Mutating a minibinder against a DUF4279 domain-containing protein

The target is a DUF4279 domain-containing protein from Actinomycetes.

Target sequence: MYLRVVSESLQPQEISARLGREADEATAIGSRRRPQSPPRKHATWIRHVRAPGESGRPEDLEPVVLDWGPEFAAALGRLADSKDADVSLVIVQEITDPEDPQQKGVFLRAALLAWLARAGASLDIDQYVYLD

Starting binder: MRKDHPFIRLIPDKKGNIKVEASVNGKSLDPEEIKDIFKKLGIEKIDYIDFVEFMKEAKKYLYN

A model of the two together, with the target as the first chain:
Amino acid sequence: MYLRVVSESLQPQEISARLGREADEATAIGSRRRPQSPPRKHATWIRHVRAPGESGRPEDLEPVVLDWGPEFAAALGRLADSKDADVSLVIVQEITDPEDPQQKGVFLRAALLAWLARAGASLDIDQYVYLD
Amino acid sequence: MRKDHPFIRLIPDKKGNIKVEASVNGKSLDPEEIKDIFKKLGIEKIDYIDFVEFMKEAKKYLYN
Repeated sequence: MYLRVVSESLQPQEISARLGREADEATAIGSRRRPQSPPRKHATWIRHVRAPGESGRPEDLEPVVLDWGPEFAAALGRLADSKDADVSLVIVQEITDPEDPQQKGVFLRAALLAWLARAGASLDIDQYVYLD
Repeated sequence: MRKDHPFIRLIPDKKGNIKVEASVNGKSLDPEEIKDIFKKLGIEKIDYIDFVEFMKEAKKYLYN
């Protein structure tokens, strides 16, 4: 799980200044993945979500997101509302047993959804199903 | 064996409404198709989503 902020106009340092927090990973507008690659048209600003005890389950990570607090959500919301950035919380799940009810479902609590609404954030659920 | 990366996107608003978008193999589902899948799976509130079952139903709309 990670929070992703994408902007065509703000560099990562400007995003950090608006949010009052640093990114865990960032790419700058105009940077290149390799010297021959085209320059990036977007900045990315990523903050990872880690649960105590290394659970990795989405419902165990909600308290970590909520602990970022409502002021951080509001700062994100201002970026999204002004259309200076696109804000998303991304859940990545790897499913090795599609018949395991604990692997294939995602619990979404009202408090998280309210926090995301304040942040102007979408919740993106990307799942990878591995067979055999 | 790898599969394409399907996704579900939930867009909550400040009034407590949730817009849902979904895509399978790069093809988007209509809002009415998503609503029908939620009904078939018994999802009355956005509090639990069985993603594997959702994607099984979604494929029926995109390939029939």

All structures and binding outcomes here are predicted from computer models, not measured.

1. If a variant carrying I46G and D47I were built, would it bind the target better than the starting design, our first template? Prediction: probably not; it would fall short. In the template, binder Ile46 grazes target Leu108 and Leu113, while Asp47, on the binder's third strand, makes a backbone hydrogen bond with Leu108. The variant has no reliable pose. Glycine may make the approach to that strand too flexible, but either mutation could be responsible.

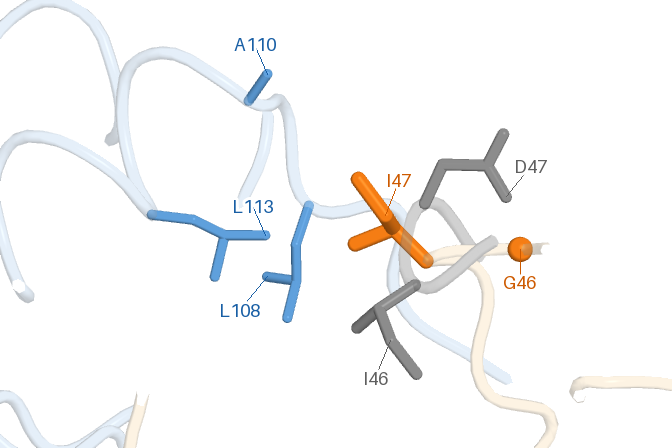
I46G and D47I near target Leu108, Ala110 and Leu113, with old side chains in gray, new ones in orange and target residues in blue. Throughout, dashed lines are the polar contacts of just the one model drawn; the text goes by what most predictions agree on, which may be fewer bonds.

2. Is D50M an affinity-raising mutation? Prediction: no, it reduces affinity. Asp50, on the binder's third strand, rests against target Lys104 and forms a salt bridge with it. Methionine has no charge to offer the lysine, which may be why the model cannot place this variant confidently.

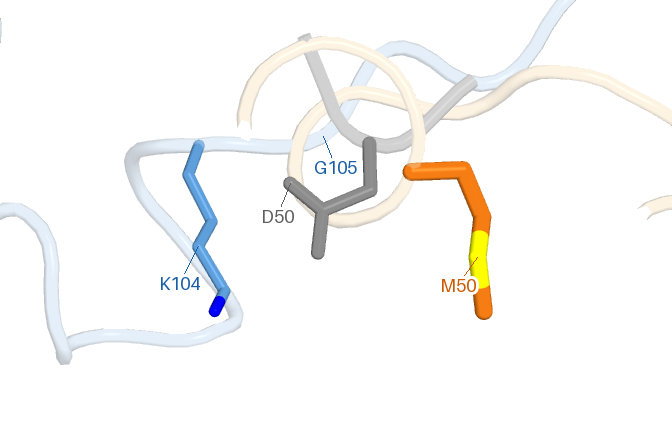
D50M, overlaid on the template's pose, beside target Lys104 and Gly105.

3. Would R9Y with D47R change how the binder holds the target? Prediction: yes, it would bind more weakly. Arg9, on the binder's first strand, lies against target Ser122 and Asp124 and pairs with the aspartate's charge. Tyrosine cannot make that salt bridge, and the second mutation reverses a charge beside target Leu108. With no dependable pose, we cannot divide the blame.

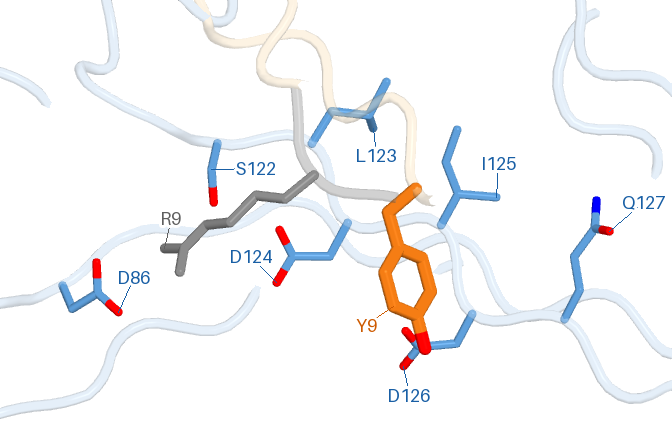
R9Y, overlaid on the template's pose, near target Asp86, Ser122 and Asp124.

4. Do I49R and D50N together strengthen or weaken the complex? Prediction: they weaken it. Binder Ile49 pairs its backbone with target Val106, in a greasy neighborhood that probably suits arginine poorly. Asparagine keeps roughly the shape of Asp50 but, like methionine, lacks the charge for target Lys104. No convincing pose emerges.

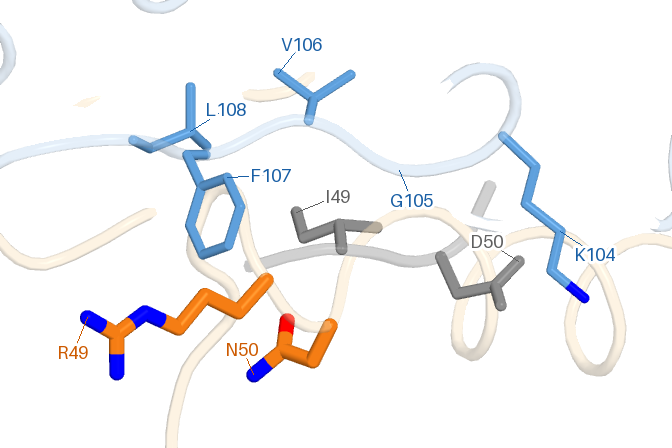
I49R and D50N, overlaid on the template's pose, along target Lys104 to Leu108.

5. What are H5Y and R9D likely to do to binding? Prediction: likely diminish it. Binder His5 originally leans on target Tyr128, and Arg9 bridges to target Asp124. The variant's placement is uncertain, but an aspartate at position 9 would plausibly turn attraction into repulsion.

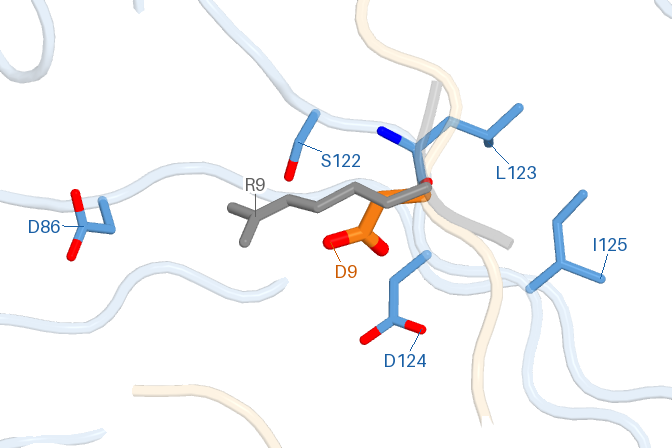
R9D near target Asp86, Ser122 and Asp124.

6. Would you expect I8E with Y48F to loosen the binder's hold? Prediction: yes, it loosens. Binder Ile8 shares backbone hydrogen bonding with target Ile125, and Tyr48 covers target Gly105, Val106 and Phe107. Putting a charge beside a hydrophobic residue looks more disruptive than removing a hydroxyl, but the mutations come together and yield no trustworthy pose.

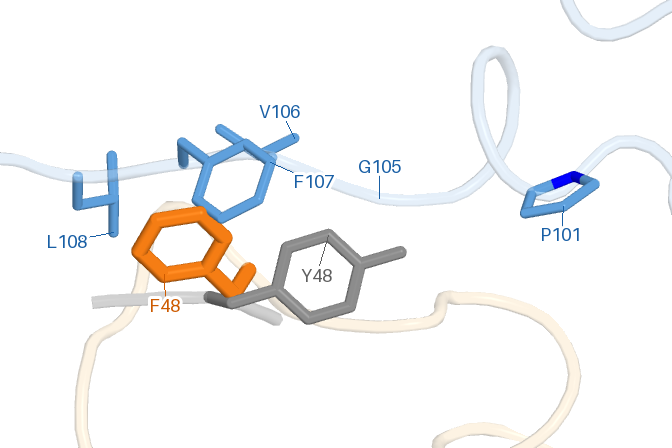
Y48F, overlaid on the template's pose, near target Pro101, Gly105, Val106 and Phe107.

7. Would a variant with H5Y and P6T beat the template at binding? Prediction: most likely yes, by a wide margin. Binder Pro6 only brushes target residues 125 to 127, whereas Thr6 makes a backbone hydrogen bond with Gln127. Tyr5 keeps the contact with target Tyr128 and adds packing and a hydrogen bond with Asp126.

Nearby, binder Asp4 now pairs with the backbone of target Val129 and Phe7 settles against target Asp124, although binder Arg9 comes close to the like charge of target Arg4. Proline has no backbone NH to donate, so removing it plausibly lets the two strands zip further, though this round does not separate the mutations. This variant becomes the template.

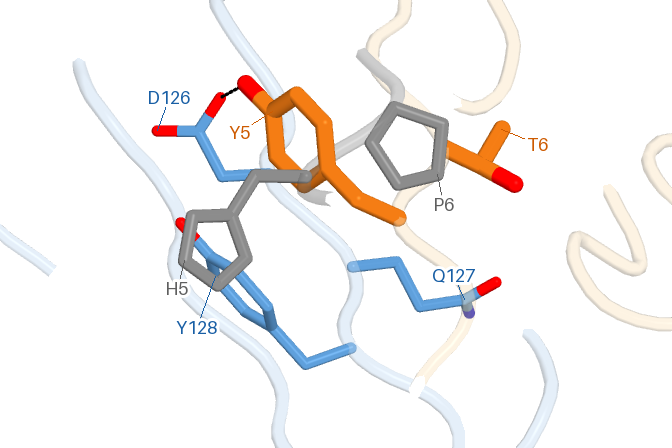
H5Y and P6T beside target Asp126, Gln127 and Tyr128.

8. Does R9W raise affinity? Prediction: no, it lowers it. Tryptophan escapes the repulsion from target Arg4 and still touches Asp124, but gives up the salt bridge and the contact with Ser122. Binder Tyr5 also loses target Asp126, while binder Lys14 trades target Ala117 for a salt bridge with Asp81. The charge pair at position 9 appears to be worth more than a large ring.

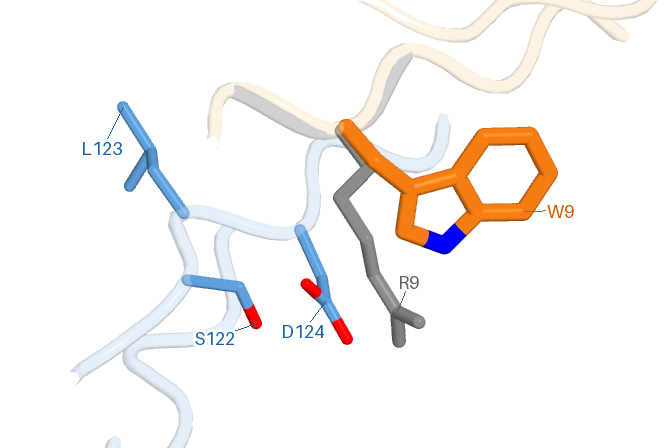
R9W beside target Ser122, Leu123 and Asp124.

9. Would K3V with F7N make the binder bind any differently? Prediction: no, essentially no differently. Binder Val3 lies against target Tyr128 and Tyr130 just as lysine does. Asn7 exchanges phenylalanine's packing on target Asp124 for hydrogen bonds to Asp126 and the Ile125 backbone. Binder Arg9 and Lys14 gain salt bridges to target Asp86 and Asp81, respectively, yet these extra polar contacts bring no net benefit. The template stays.

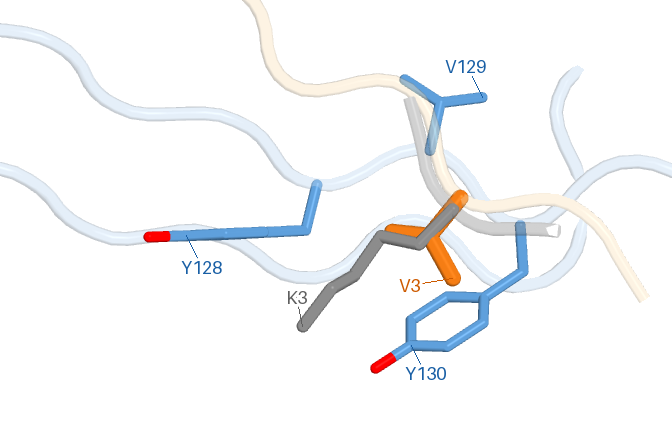
K3V beside target Tyr128, Val129 and Tyr130.

10. Do T6S and I8F strengthen or weaken the complex? Prediction: they do neither. Both binder positions keep their backbone bonds, to target Gln127 and Ile125 respectively, and serine adds another hydrogen bond to Gln127. Main-chain pairing seems to tolerate these side chains, and neither is adopted.

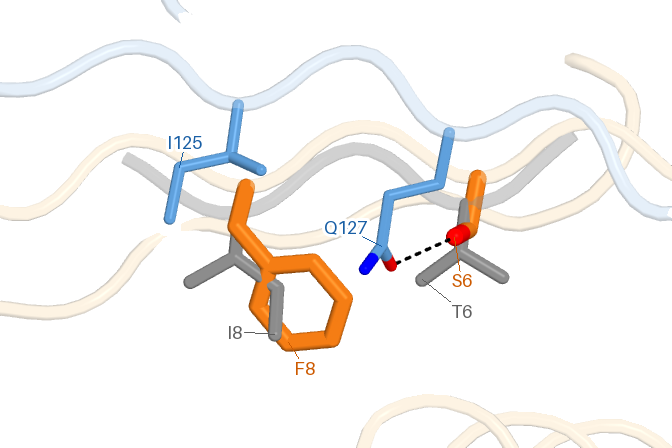
T6S and I8F beside target Ile125 and Gln127.

11. What is the likely effect of D4E with Y5H on binding? Prediction: they likely enhance it. Binder Glu4 keeps the backbone bond to target Val129, and its longer side chain reaches Leu131. Histidine, restored at position 5, makes the same contacts with target Asp126 and Tyr128 as tyrosine. Tyrosine is therefore unnecessary for them, which points toward proline's removal as the key to round 7. Both mutations enter the template.

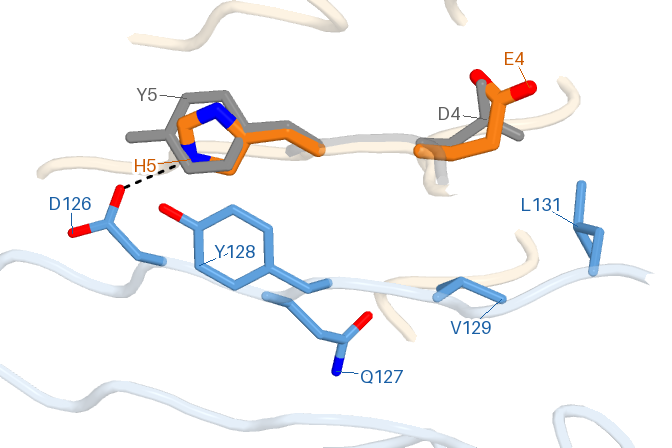
D4E and Y5H near target Asp126, Tyr128, Val129 and Leu131.

12. Would you expect T6V to loosen the hold? Prediction: no, it tightens it. Valine preserves the backbone bond to target Gln127 while replacing threonine's hydroxyl with a methyl. In the binder's second helix, Val52 gains contact with target Ile95 and Met55 with target Val129, though binder Lys14 slips off target Ala117. A nonpolar, strand-favoring side chain may help that helix settle against the target. Val6 is carried forward.

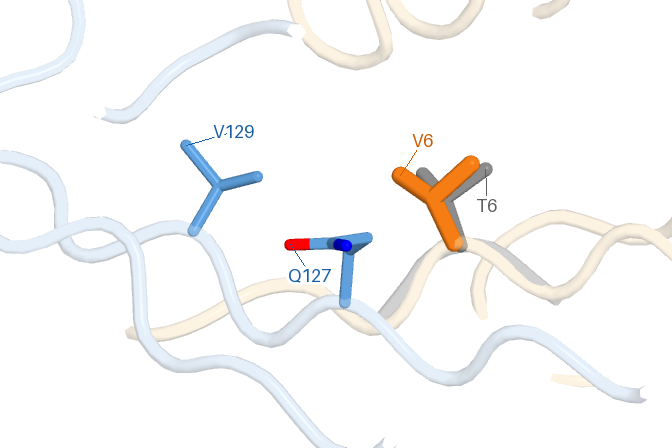
T6V beside target Gln127 and Val129.

13. If we built E4K with L10Q, would it outdo the template? Prediction: probably not; it would fall far short. Binder Leu10 nestles against target Leu108 and Leu123 and pairs with the latter's backbone. Glutamine would bring a polar amide into that oily patch, while Lys4 reverses a charge beside target Val129 and Leu131. Losing the leucine is a plausible cause, but the variant has no credible pose and neither mutation is tested alone.

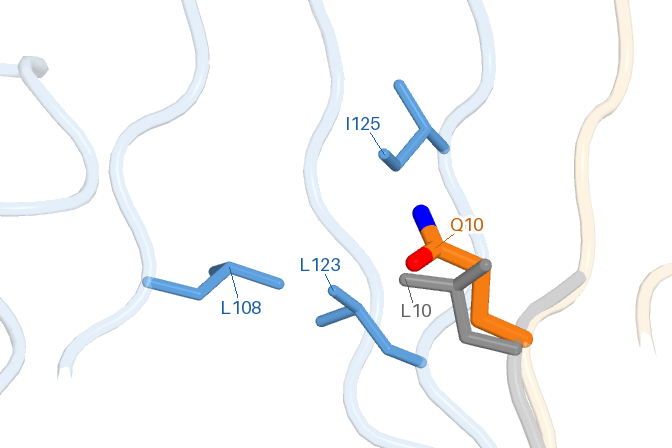
L10Q near target Leu108, Leu123 and Ile125.

14. Is I49M an affinity-raising mutation? Prediction: no, affinity drops. Methionine keeps the backbone bond to target Val106 but loses the packing that Ile49 makes on Leu108 in this template. New contacts from binder Val52 to target Val129 and binder Glu53 to target Lys104 do not compensate. Branched isoleucine probably fits this strand position better than a flexible chain.

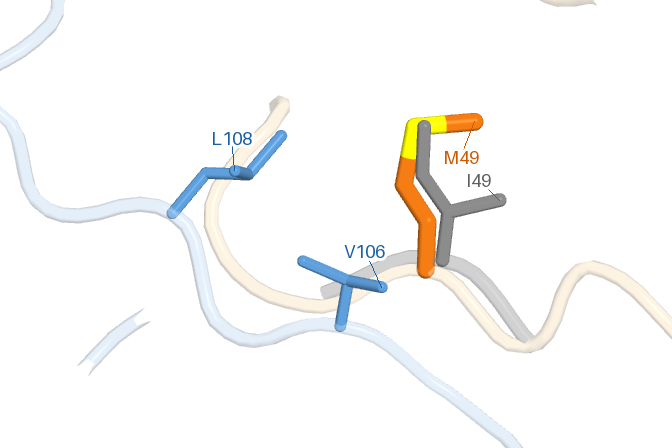
I49M beside target Val106 and Leu108.

15. Would I18L alter how the binder binds? Prediction: yes, it would bind more weakly. Ile18, on the binder's second strand, only skims target Leu113, and leucine makes no consistent target contact, although binder Lys14 regains target Ala117. Such small differences hardly explain the result; the binder's own packing may be involved.

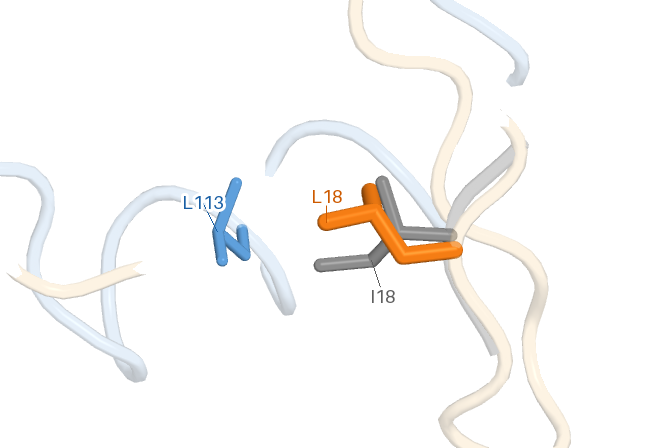
I18L near target Leu113.

16. Do M1E and E4D strengthen or weaken the complex? Prediction: they do neither. Binder residue 1 loses its contact with target Tyr130, and the shorter Asp4 loses target Leu131 while keeping its backbone bond to Val129. These outlying side-chain contacts seem dispensable, which cautions against crediting round 11 to Glu4 alone. The template is unchanged.

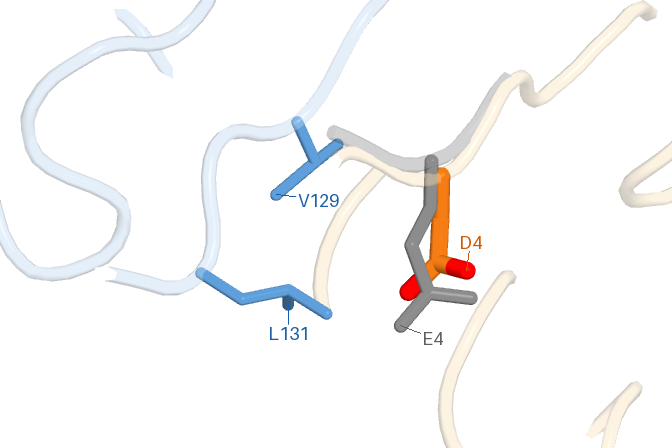
E4D beside target Val129 and Leu131.

17. What is F51Y likely to do to binding? Prediction: likely diminish it. Phe51, in the binder's second helix, bonds to the backbone of target Lys104 and sits against Val106, Ile125 and Gln127. Tyrosine keeps all of this, so the contacts give no explanation. Its hydroxyl may be costly to bury in a largely nonpolar site.

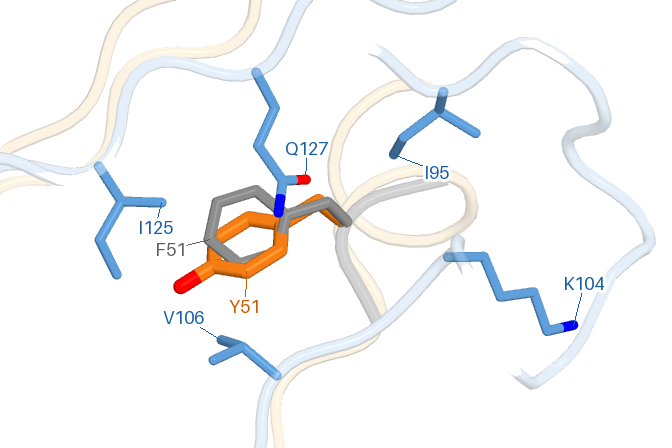
F51Y among target Ile95, Lys104, Val106, Ile125 and Gln127.

18. Would you expect R2K to loosen the hold? Prediction: no, the hold is unchanged. Lysine retains both the positive charge of binder Arg2 and its backbone bond to target Leu131, so an even result is chemically reasonable. The template keeps arginine.

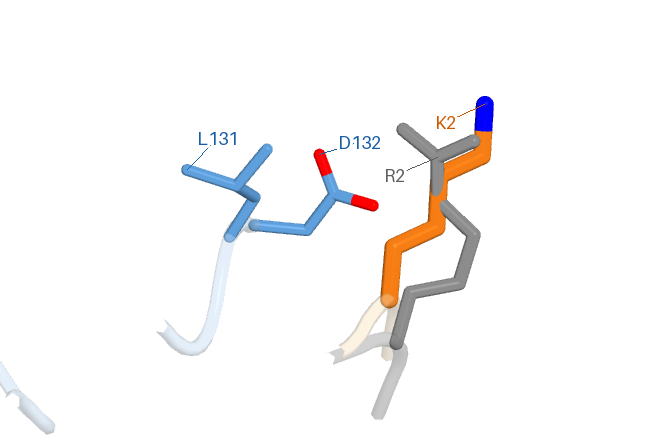
R2K beside target Leu131 and Asp132.

19. Would a variant with R2E and F51Y beat the template? Prediction: probably not; it would fall short. Binder Glu2 loses the backbone bond to target Leu131 and only brushes residues 129 to 131, perhaps repelled by the target's acidic end at Asp132. Tyr51 again keeps its contacts, but it is already unfavorable alone, so the cost of Glu2 remains uncertain.

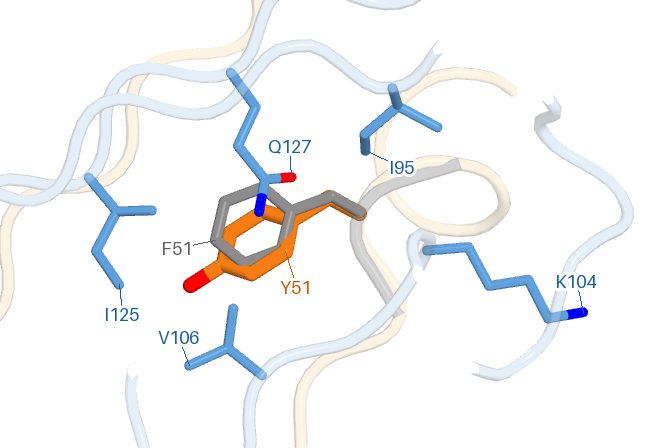
F51Y surrounded by target Ile95, Lys104, Val106, Ile125 and Gln127.

The best design is the template from round 12. It differs from the start only by D4E and P6V, yet it is predicted to bind far better, with a confidently modelled interface.

Final binder: MRKEHVFIRLIPDKKGNIKVEASVNGKSLDPEEIKDIFKKLGIEKIDYIDFVEFMKEAKKYLYN

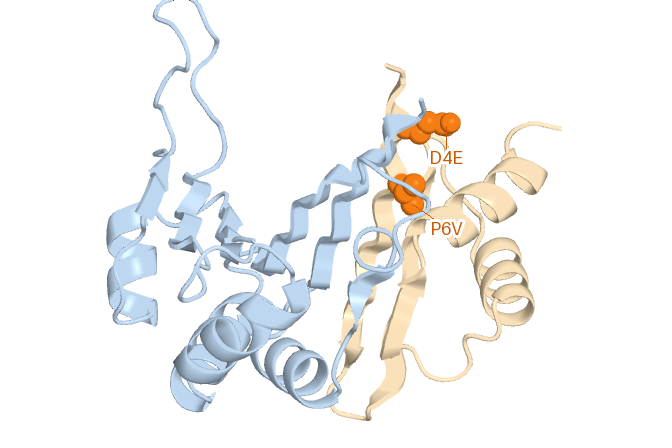
The final complex, with the target in pale blue, the binder in pale orange and side chains that differ from the start as orange spheres.

So what does this target want? The predictions favor backbone pairing along two stretches. Binder residues 2, 4, 6, 8 and 10 follow target Leu131 back to Leu123, while binder residues 47, 49 and 51 follow target Leu108 back to Lys104. Position 6 does best with valine, and proline there appears to cut the pairing short.

They also favor hydrophobic side chains where the two stretches meet: binder Leu10 and Ile49 against target Leu108, and binder Phe51 against target Val106 and Ile125. Two charge pairs are worth keeping, binder Arg9 with target Asp124 and binder Asp50 with target Lys104. Histidine at binder position 5 suffices for target Asp126 and Tyr128, and positions 1, 3 and 7 look more forgiving.

The models argue against removing either charge pair, adding polar groups to the hydrophobic sites, or assuming that similar side chains are interchangeable at binder Ile18, Ile49 and Phe51.